# Substitutions in an antibody Fv against a fungal PH domain

The target was the PH domain of sterol 3-beta-glucosyltransferase from Leptosphaeria maculans.

Target sequence: DVSKTGYLSKRGRSKHNRYWFILRGDVLAYYTNPAELYFPRNRINLQYAISAEVLEPKRKGDEETSFVVTTDERTYQFKADSVASAREWVKSIQKVIF

Starting Fv, numbered sequentially along each chain: VH: QVQLVQSGAEVKKPGASVKVSCKASGYTFEFFKTSWVRQAPGQGIEWMGWIFAFKNITNYAQKVQGRVTMTTDRSTSTAYMDLRSLRSDDTAVYYCARSPRDNVPTPNPAYRTAVWGQGTTVTVSS VL: DVVMTQSPLSLPVTLGQPASISCRSSQSLVDGDDETNLNWFQQRPGQSPRRLIYKVSNRDSGVPDRFSGSGSGTDFTLKISRVEAEDVGFYYCMQKTHLPRTFGGGTKVEIK

Here is the predicted structure of the unmutated complex.
Amino acid sequence: DVSKTGYLSKRGRSKHNRYWFILRGDVLAYYTNPAELYFPRNRINLQYAISAEVLEPKRKGDEETSFVVTTDERTYQFKADSVASAREWVKSIQKVIF
Amino acid sequence: QVQLVQSGAEVKKPGASVKVSCKASGYTFEFFKTSWVRQAPGQGIEWMGWIFAFKNITNYAQKVQGRVTMTTDRSTSTAYMDLRSLRSDDTAVYYCARSPRDNVPTPNPAYRTAVWGQGTTVTVSS
Amino acid sequence: DVVMTQSPLSLPVTLGQPASISCRSSQSLVDGDDETNLNWFQQRPGQSPRRLIYKVSNRDSGVPDRFSGSGSGTDFTLKISRVEAEDVGFYYCMQKTHLPRTFGGGTKVEIK
Repeated sequence: DVSKTGYLSKRGRSKHNRYWFILRGDVLAYYTNPAELYFPRNRINLQYAISAEVLEPKRKGDEETSFVVTTDERTYQFKADSVASAREWVKSIQKVIF
Repeated sequence: QVQLVQSGAEVKKPGASVKVSCKASGYTFEFFKTSWVRQAPGQGIEWMGWIFAFKNITNYAQKVQGRVTMTTDRSTSTAYMDLRSLRSDDTAVYYCARSPRDNVPTPNPAYRTAVWGQGTTVTVSS
Repeated sequence: DVVMTQSPLSLPVTLGQPASISCRSSQSLVDGDDETNLNWFQQRPGQSPRRLIYKVSNRDSGVPDRFSGSGSGTDFTLKISRVEAEDVGFYYCMQKTHLPRTFGGGTKVEIK
């Protein structure tokens, strides 16, 4: 069952890329276009996730819209459209981890 | 100092079992997959499987499925690989290894290197 | 399973001269994030393997800059710009894009 969907900007090699994310069970899949859900661009297996947390902003006064998910092999950084969205994503992912 | 230390060499007869230990130090053991590989004499490296202690998840190579059990003891930060029904072609050096973690945004030098145990020679002979 | 084919199997080199090792995969190693998960390992005589290169061209911490990796898709190369005595041993490529993870057969580097 799908527990959460929405746009997030995922930190890539040199820049953030905006994808449509679907959290289903313990898999966080993402797509270039929510109208084309045949093949995800990639999946993050949250079975191996150890934490999710909101990040303090780098610049004083900026909103806490970024969060990080850490797995056994990698740390992923995301930026949500709002503080509330970031917190909701972190809570949803934490439910899968713990 | 990040380190994996394995148990000593073993000589076994066909049909027996062997249990190799791999003690981790210098990092939070349960938050990394611990992989097991082996290298038969004069041969390349063959992946056997891994264990992720935090969620107690295992994944085994098809060739050894049904004969291998990987476990951990989180209180001693030790991984174990138990291989049963030994055959002569199981003769090899067995290694445990910790995969590195690529970190963004918080780099940790201790997590960015691959770490291997020193190896455990298992000889299976009649 | 993805087959990883290395060449040469044996590579005698003169100290101070370059060495080049090829690795070819039976399938593309590019993943869904456009990352190519091809690693190189060194195994010195009597020692455990250590990773030299990850994601084709990135040197691990403490790896001398005489080691470099290159390639794309299915064809990859490890180069040692000037071979030193401590570089003797076996070198393996390994892919982790596809399950199961698979290693190349190895290349023995030795001083002639």

All structures and binding outcomes here were computed rather than measured.

## Trial 1: light-chain p.Asp33Leu

Light-chain Asp33, in CDR-L1, hydrogen-bonded to target Tyr30 and Asn42 and formed a salt bridge with target Arg74. Leucine was modeled in its place and appeared to impair binding. It rested against Tyr30 and Asn42 but could supply neither the hydrogen bonds nor the charge, which probably explained the loss.

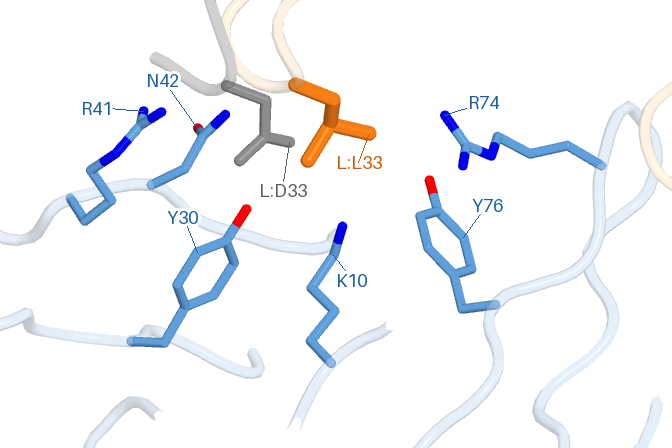
Light-chain p.Asp33Leu, with the old side chain in gray, the new one in orange, and target residues including Tyr30, Asn42 and Arg74 in blue. Each close-up shows one of several predicted models, with close polar atoms joined by dashes; some don't hold up in repeat predictions, and the text doesn't count them.

## Trial 2: heavy-chain p.Asn103Ile

Heavy-chain Asn103, in CDR-H3, only grazed target Thr75. Following its substitution by isoleucine, the complex showed weaker predicted binding. The variant could not be placed reliably on the target, so its contacts offered no explanation.

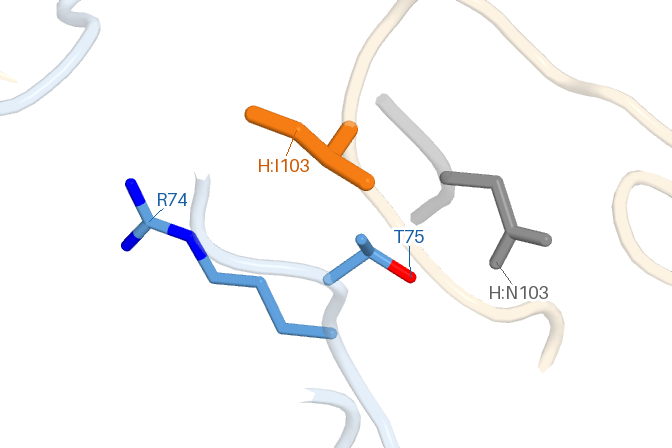
Heavy-chain p.Asn103Ile beside target Arg74 and Thr75.

## Trial 3: heavy-chain p.Asp102Val

The backbone of heavy-chain Asp102 hydrogen-bonded to that of target Thr75. When valine was tried here, the working design was predicted to remain the better binder. The variant's binding geometry was uncertain. Even a backbone contact can depend on the side chain, and branched valine may have altered the loop's shape.

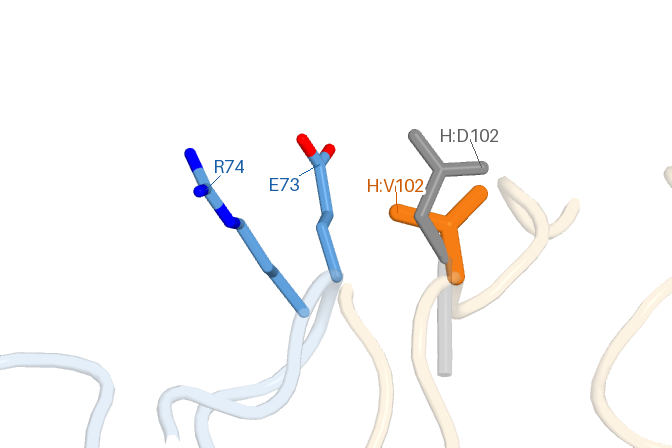
Heavy-chain p.Asp102Val with target Glu73 and Arg74.

## Trial 4: heavy-chain p.Arg101Val

Heavy-chain Arg101, in CDR-H3, lay along target Thr70, Asp72, Glu73 and Arg74 and hydrogen-bonded to the target backbone at Thr71 and Asp72. Given valine instead, the variant was expected to fall short of the working design. Valine touched only Glu73 and Arg74, and was probably too short to cover this stretch of the target.

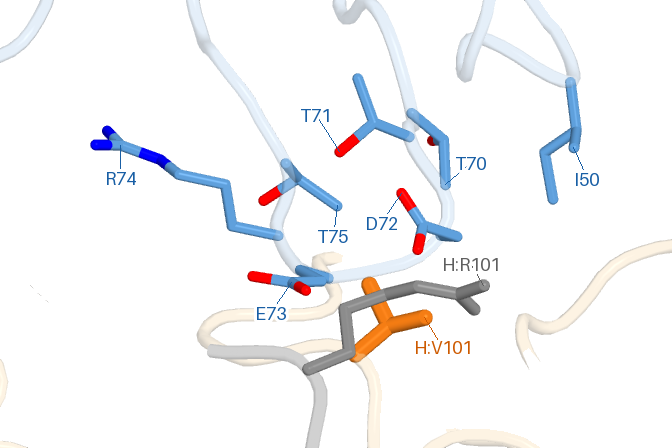
Heavy-chain p.Arg101Val with target Thr70 through Thr75.

## Trial 5: heavy-chain p.Phe52Thr

Heavy-chain Phe52, in CDR-H2, sat against target Tyr48, Ile50 and Asp72. The modeled change to threonine appeared to weaken binding. No dependable arrangement of the complex emerged, but a small polar side chain would plausibly leave the hydrophobic surface of Tyr48 and Ile50 poorly covered.

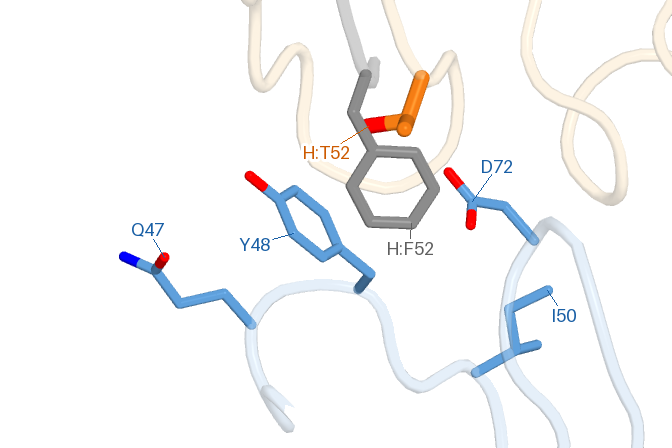
Heavy-chain p.Phe52Thr near target Tyr48, Ile50 and Asp72.

## Trial 6: heavy-chain p.Phe52Lys

The same heavy-chain ring, lying against target Tyr48, Ile50 and Asp72, was next replaced by lysine. After this substitution, predicted binding was far weaker. The variant had no reliable placement. The likely cost was both losing the ring and bringing a charge to a largely hydrophobic patch.

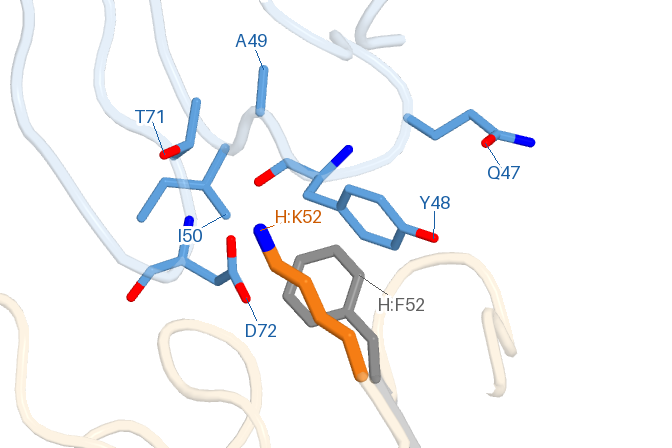
Heavy-chain p.Phe52Lys, laid onto the working design's pose, with target Tyr48, Ile50 and Asp72.

## Trial 7: heavy-chain p.Arg101His

Histidine replaced heavy-chain Arg101, which spanned the target from Thr70 to Arg74. With this change, the working design was roughly matched in predicted binding. Histidine hydrogen-bonded to the backbone of target Thr71, Asp72 and Arg74 and leaned on Glu73 and Arg74, suggesting that arginine's full charge was dispensable. Arginine was nevertheless retained.

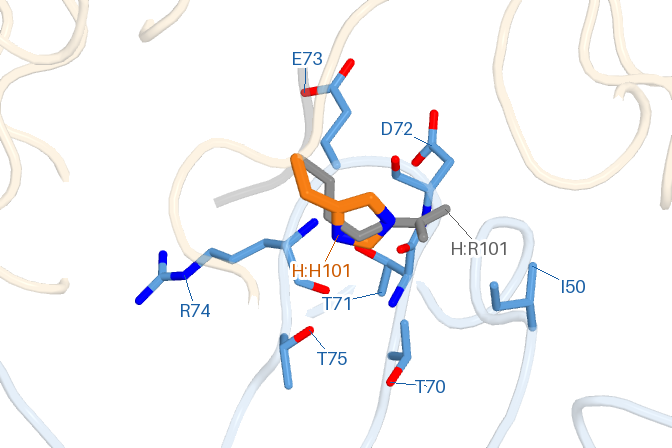
Heavy-chain p.Arg101His alongside target Thr70 through Thr75.

## Trial 8: heavy-chain p.Phe52Trp

Heavy-chain Phe52, the partner of target Tyr48, Ile50 and Asp72, was enlarged to tryptophan. The variant was expected to bind less well than the working design. Its position on the target was unresolved. Together with threonine and lysine, this suggested that the site favored a nonpolar side chain of about phenylalanine's size.

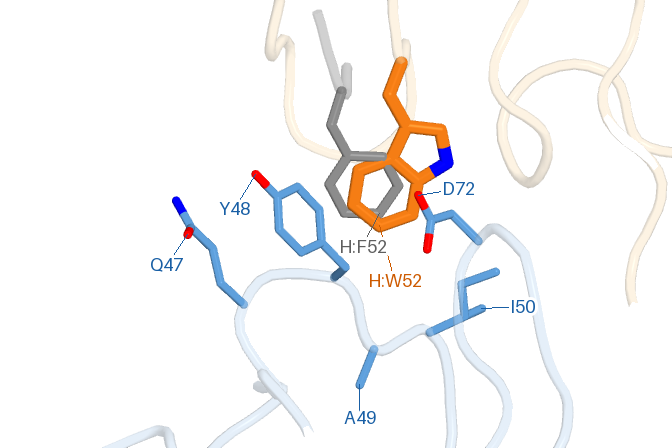
Heavy-chain p.Phe52Trp with target Tyr48, Ile50 and Asp72.

## Trial 9: light-chain p.Glu35Tyr

Light-chain Glu35, in CDR-L1, formed a salt bridge with target Arg13. Tyrosine was modeled here and appeared to enhance binding, so it entered the working design. Its ring settled against target Gly12, Arg13 and Arg74. Elsewhere, heavy-chain Pro105 gained contact with target Thr75, while light-chain Asp33 lost its hydrogen bond to target Asn42. Aromatic rings pair well with arginine, and in this setting the broader contact may have outweighed the lost salt bridge.

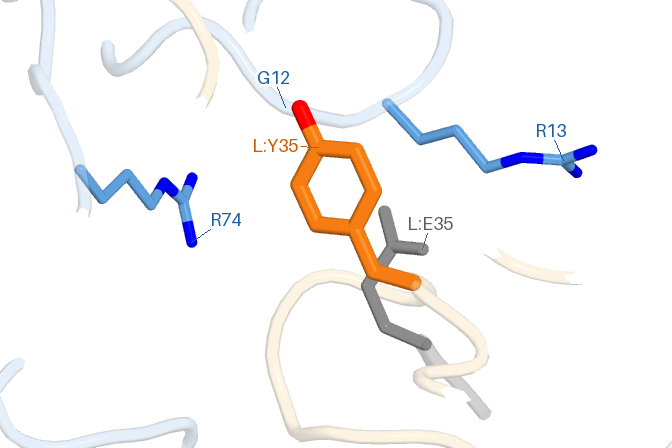
Light-chain p.Glu35Tyr with target Gly12, Arg13 and Arg74.

## Trial 10: heavy-chain p.Ile57Phe

Heavy-chain Ile57, in CDR-H2, touched target Gln47 and Tyr48. Following the change to phenylalanine, the complex showed poorer computed binding. The ring met the same residues, so the contacts did not explain the decline.

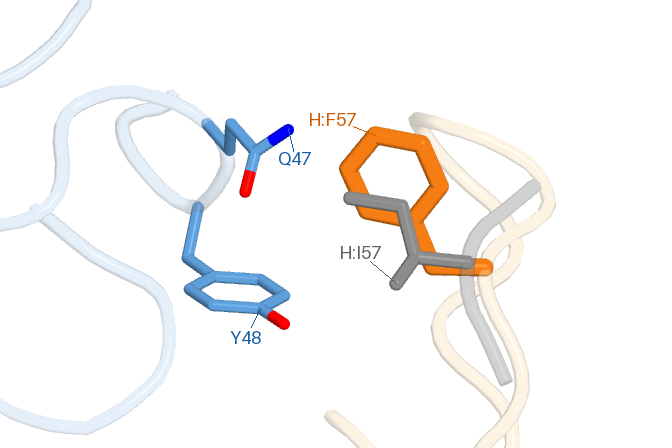
Heavy-chain p.Ile57Phe beside target Gln47 and Tyr48.

## Trial 11: heavy-chain p.Pro100Ala

Heavy-chain Pro100, in CDR-H3, made only glancing contact with target Asp72 and Glu73. Once alanine replaced it, the working design was predicted to be outperformed, and the substitution was carried forward. Alanine merely brushed Glu73, but heavy-chain Lys33 gained a backbone hydrogen bond with Asp72, and heavy-chain Ser99 came against Glu73. Removing proline's constraint may have let nearby residues settle closer to the target.

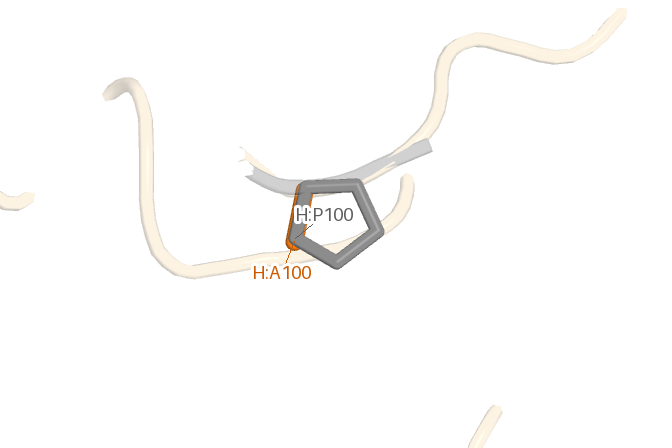
Heavy-chain p.Pro100Ala, with no target residue close enough to be drawn.

## Trial 12: heavy-chain p.Tyr111Asp

Heavy-chain Tyr111, in CDR-H3, had no consistent contact with the target. Modeling aspartate there appeared to leave binding essentially unaffected, and tyrosine stayed. Aspartate found no lasting partner either, probably explaining why so large a chemical change mattered little.

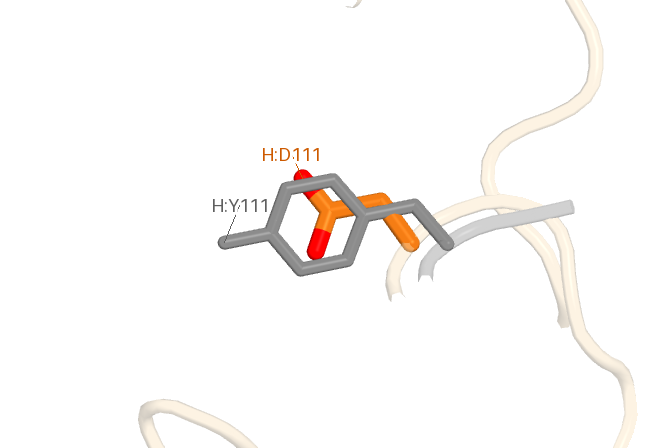
Heavy-chain p.Tyr111Asp, with no target residue near enough to show.

## Trial 13: light-chain p.Arg101Tyr

Light-chain Arg101, in CDR-L3, formed a salt bridge with target Glu73. After substitution by tyrosine, the complex showed impaired predicted binding. Tyrosine scarcely reached Glu73. Heavy-chain Lys33 also lost its backbone hydrogen bond with target Asp72, and heavy-chain Lys55 its packing against target Ile97. Removing a positive charge from beside the acidic loop was the likeliest cause.

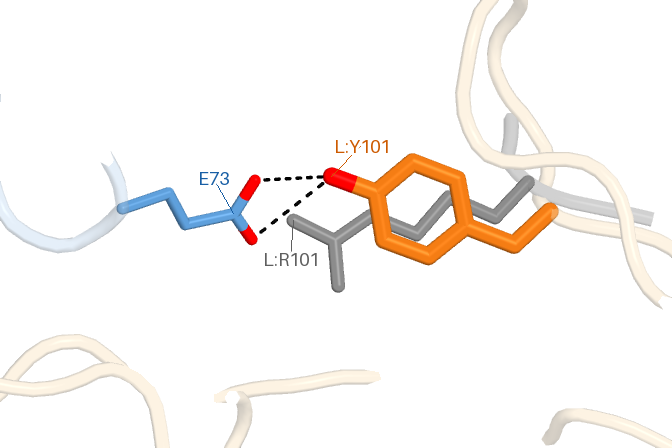
Light-chain p.Arg101Tyr with target Glu73.

## Trial 14: heavy-chain p.Phe32Ser

Heavy-chain Phe32, in CDR-H1, rested on target Asp72. With serine there, the working design was about matched in computed binding and was kept. Serine hardly touched Asp72, and packing was lost between heavy-chain Lys55 and target Ile97 and between heavy-chain Arg101 and target Thr70. These contacts apparently contributed little.

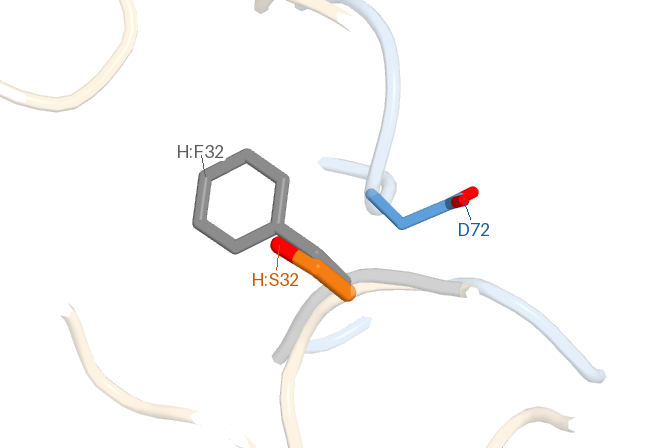
Heavy-chain p.Phe32Ser near target Asp72.

## Trial 15: light-chain p.Tyr35Glu

Light-chain Tyr35 lay against target Gly12, Arg13 and Arg74 and now also hydrogen-bonded to the Gly12 backbone. Given a return to glutamate, the variant was expected to roughly equal the working design, which kept tyrosine. Glutamate restored the Arg13 salt bridge, while light-chain Asp33 regained its hydrogen bond to target Asn42 and lost a backbone bond with Arg13. Tyrosine's earlier advantage was not evident with heavy-chain Ala100 present, so it may have depended on context.

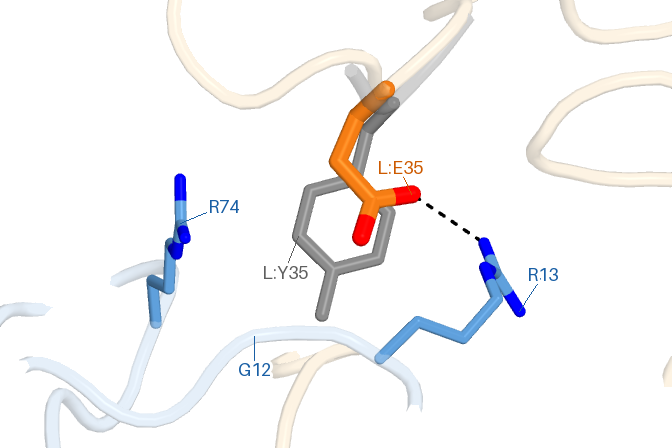
Light-chain p.Tyr35Glu with target Gly12, Arg13 and Arg74.

## Trial 16: heavy-chain p.Phe32Ile

Isoleucine was modeled in place of heavy-chain Phe32, the neighbor of target Asp72, and appeared to leave binding much the same. It touched target Asp72 and Glu73, while heavy-chain Lys55 lost its packing against target Ile97. As with serine, the ring seemed unnecessary, though phenylalanine remained in the working design.

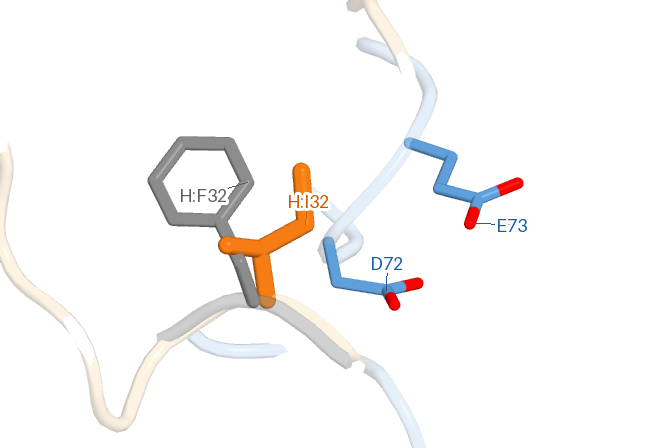
Heavy-chain p.Phe32Ile beside target Asp72 and Glu73.

## Trial 17: heavy-chain p.Phe54Lys

Heavy-chain Phe54, in CDR-H2, contacted target Ile50, Ile97 and Phe98. Following the change to lysine, predicted binding was about unchanged, and phenylalanine was kept. The new lysine hydrogen-bonded to the Ile97 backbone, while heavy-chain Lys55 lost its hold on Ile97 and heavy-chain Pro105 its contact with target Thr75. Lysine may have taken over its neighbor's role, though that did not explain why the lost packing cost so little.

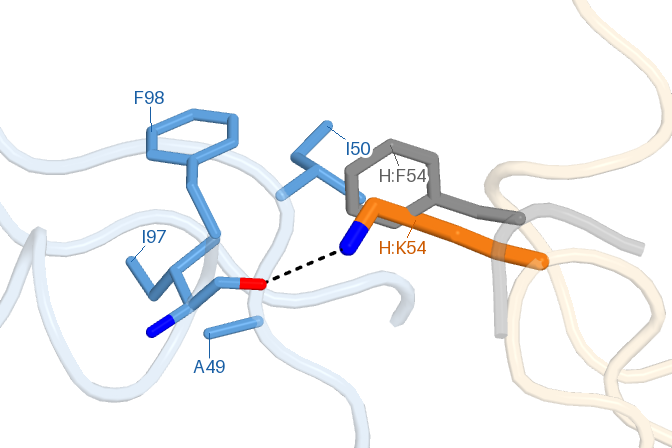
Heavy-chain p.Phe54Lys with target Ile50, Ile97 and Phe98.

## Trial 18: heavy-chain p.Arg101Met

Heavy-chain Arg101 touched target Thr70, Glu73 and Arg74 and hydrogen-bonded to the target backbone at Thr71 and Asp72. With methionine substituted, the working design was roughly matched in predicted binding, and arginine stayed. Methionine covered Thr70, Asp72, Glu73 and Arg74 without those hydrogen bonds, while heavy-chain Ser99 and Asn103 lost contact with Glu73 and Arg74, respectively. Considered with histidine and valine, this suggested that reach mattered more than charge.

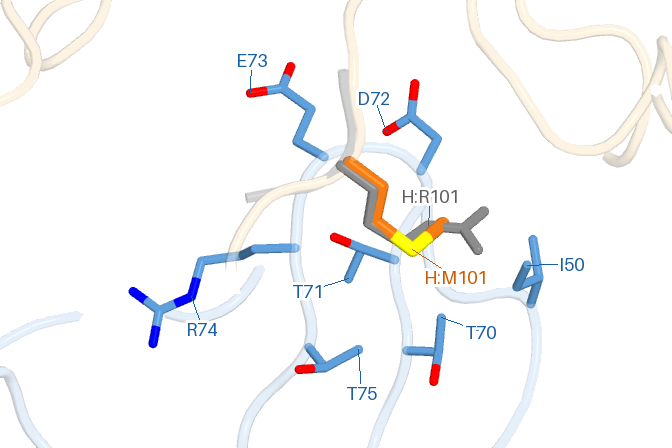
Heavy-chain p.Arg101Met with target Thr70 through Thr75.

## The final design

The best design combined light-chain p.Glu35Tyr / heavy-chain p.Pro100Ala. It was predicted to bind far better than the starting Fv, with moderate confidence in the modeled interface.

Final sequence: VH: QVQLVQSGAEVKKPGASVKVSCKASGYTFEFFKTSWVRQAPGQGIEWMGWIFAFKNITNYAQKVQGRVTMTTDRSTSTAYMDLRSLRSDDTAVYYCARSARDNVPTPNPAYRTAVWGQGTTVTVSS VL: DVVMTQSPLSLPVTLGQPASISCRSSQSLVDGDDYTNLNWFQQRPGQSPRRLIYKVSNRDSGVPDRFSGSGSGTDFTLKISRVEAEDVGFYYCMQKTHLPRTFGGGTKVEIK

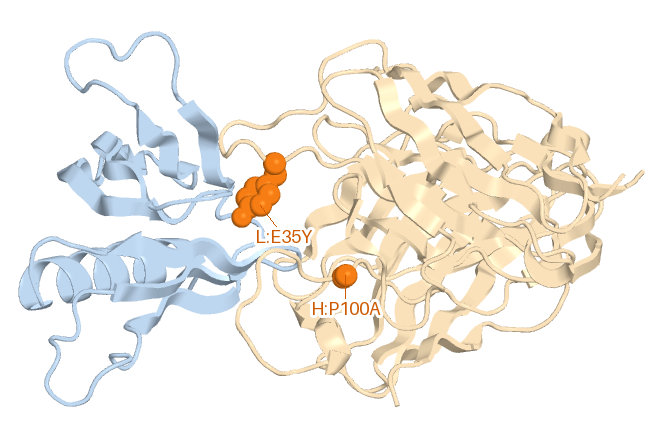
The whole final complex, with the target in pale blue, the binder in pale orange, and side chains that differ from the start as orange spheres.

## What this target wants from a binder

The predictions favored complementary charges at light-chain Asp33, facing target Tyr30 and Arg74, and at light-chain Arg101, facing target Glu73. The uncharged replacement tried at each weakened predicted binding. Heavy-chain Lys33 and light-chain Lys96 also paired with the target's acidic loop, but were never varied.

Against target Tyr48 and its neighbors, the predictions favored nonpolar side chains of a particular size: phenylalanine at heavy-chain position 52 and isoleucine at 57. Larger aromatics were disfavored at both, as were threonine and especially lysine at 52.

Along target Thr70 to Thr75, they favored alanine over proline at heavy-chain position 100, a side chain with reach at 101 (arginine, histidine or methionine), and retention of heavy-chain Asp102 and Asn103. The choices to avoid were the branched hydrophobic residues tried at 101 to 103.

Tyrosine at light-chain position 35 suited target Arg13 and Arg74, although glutamate did about as well in the final background. Heavy-chain positions 32, 54 and 111 tolerated the substitutions tried and appeared to offer the most freedom.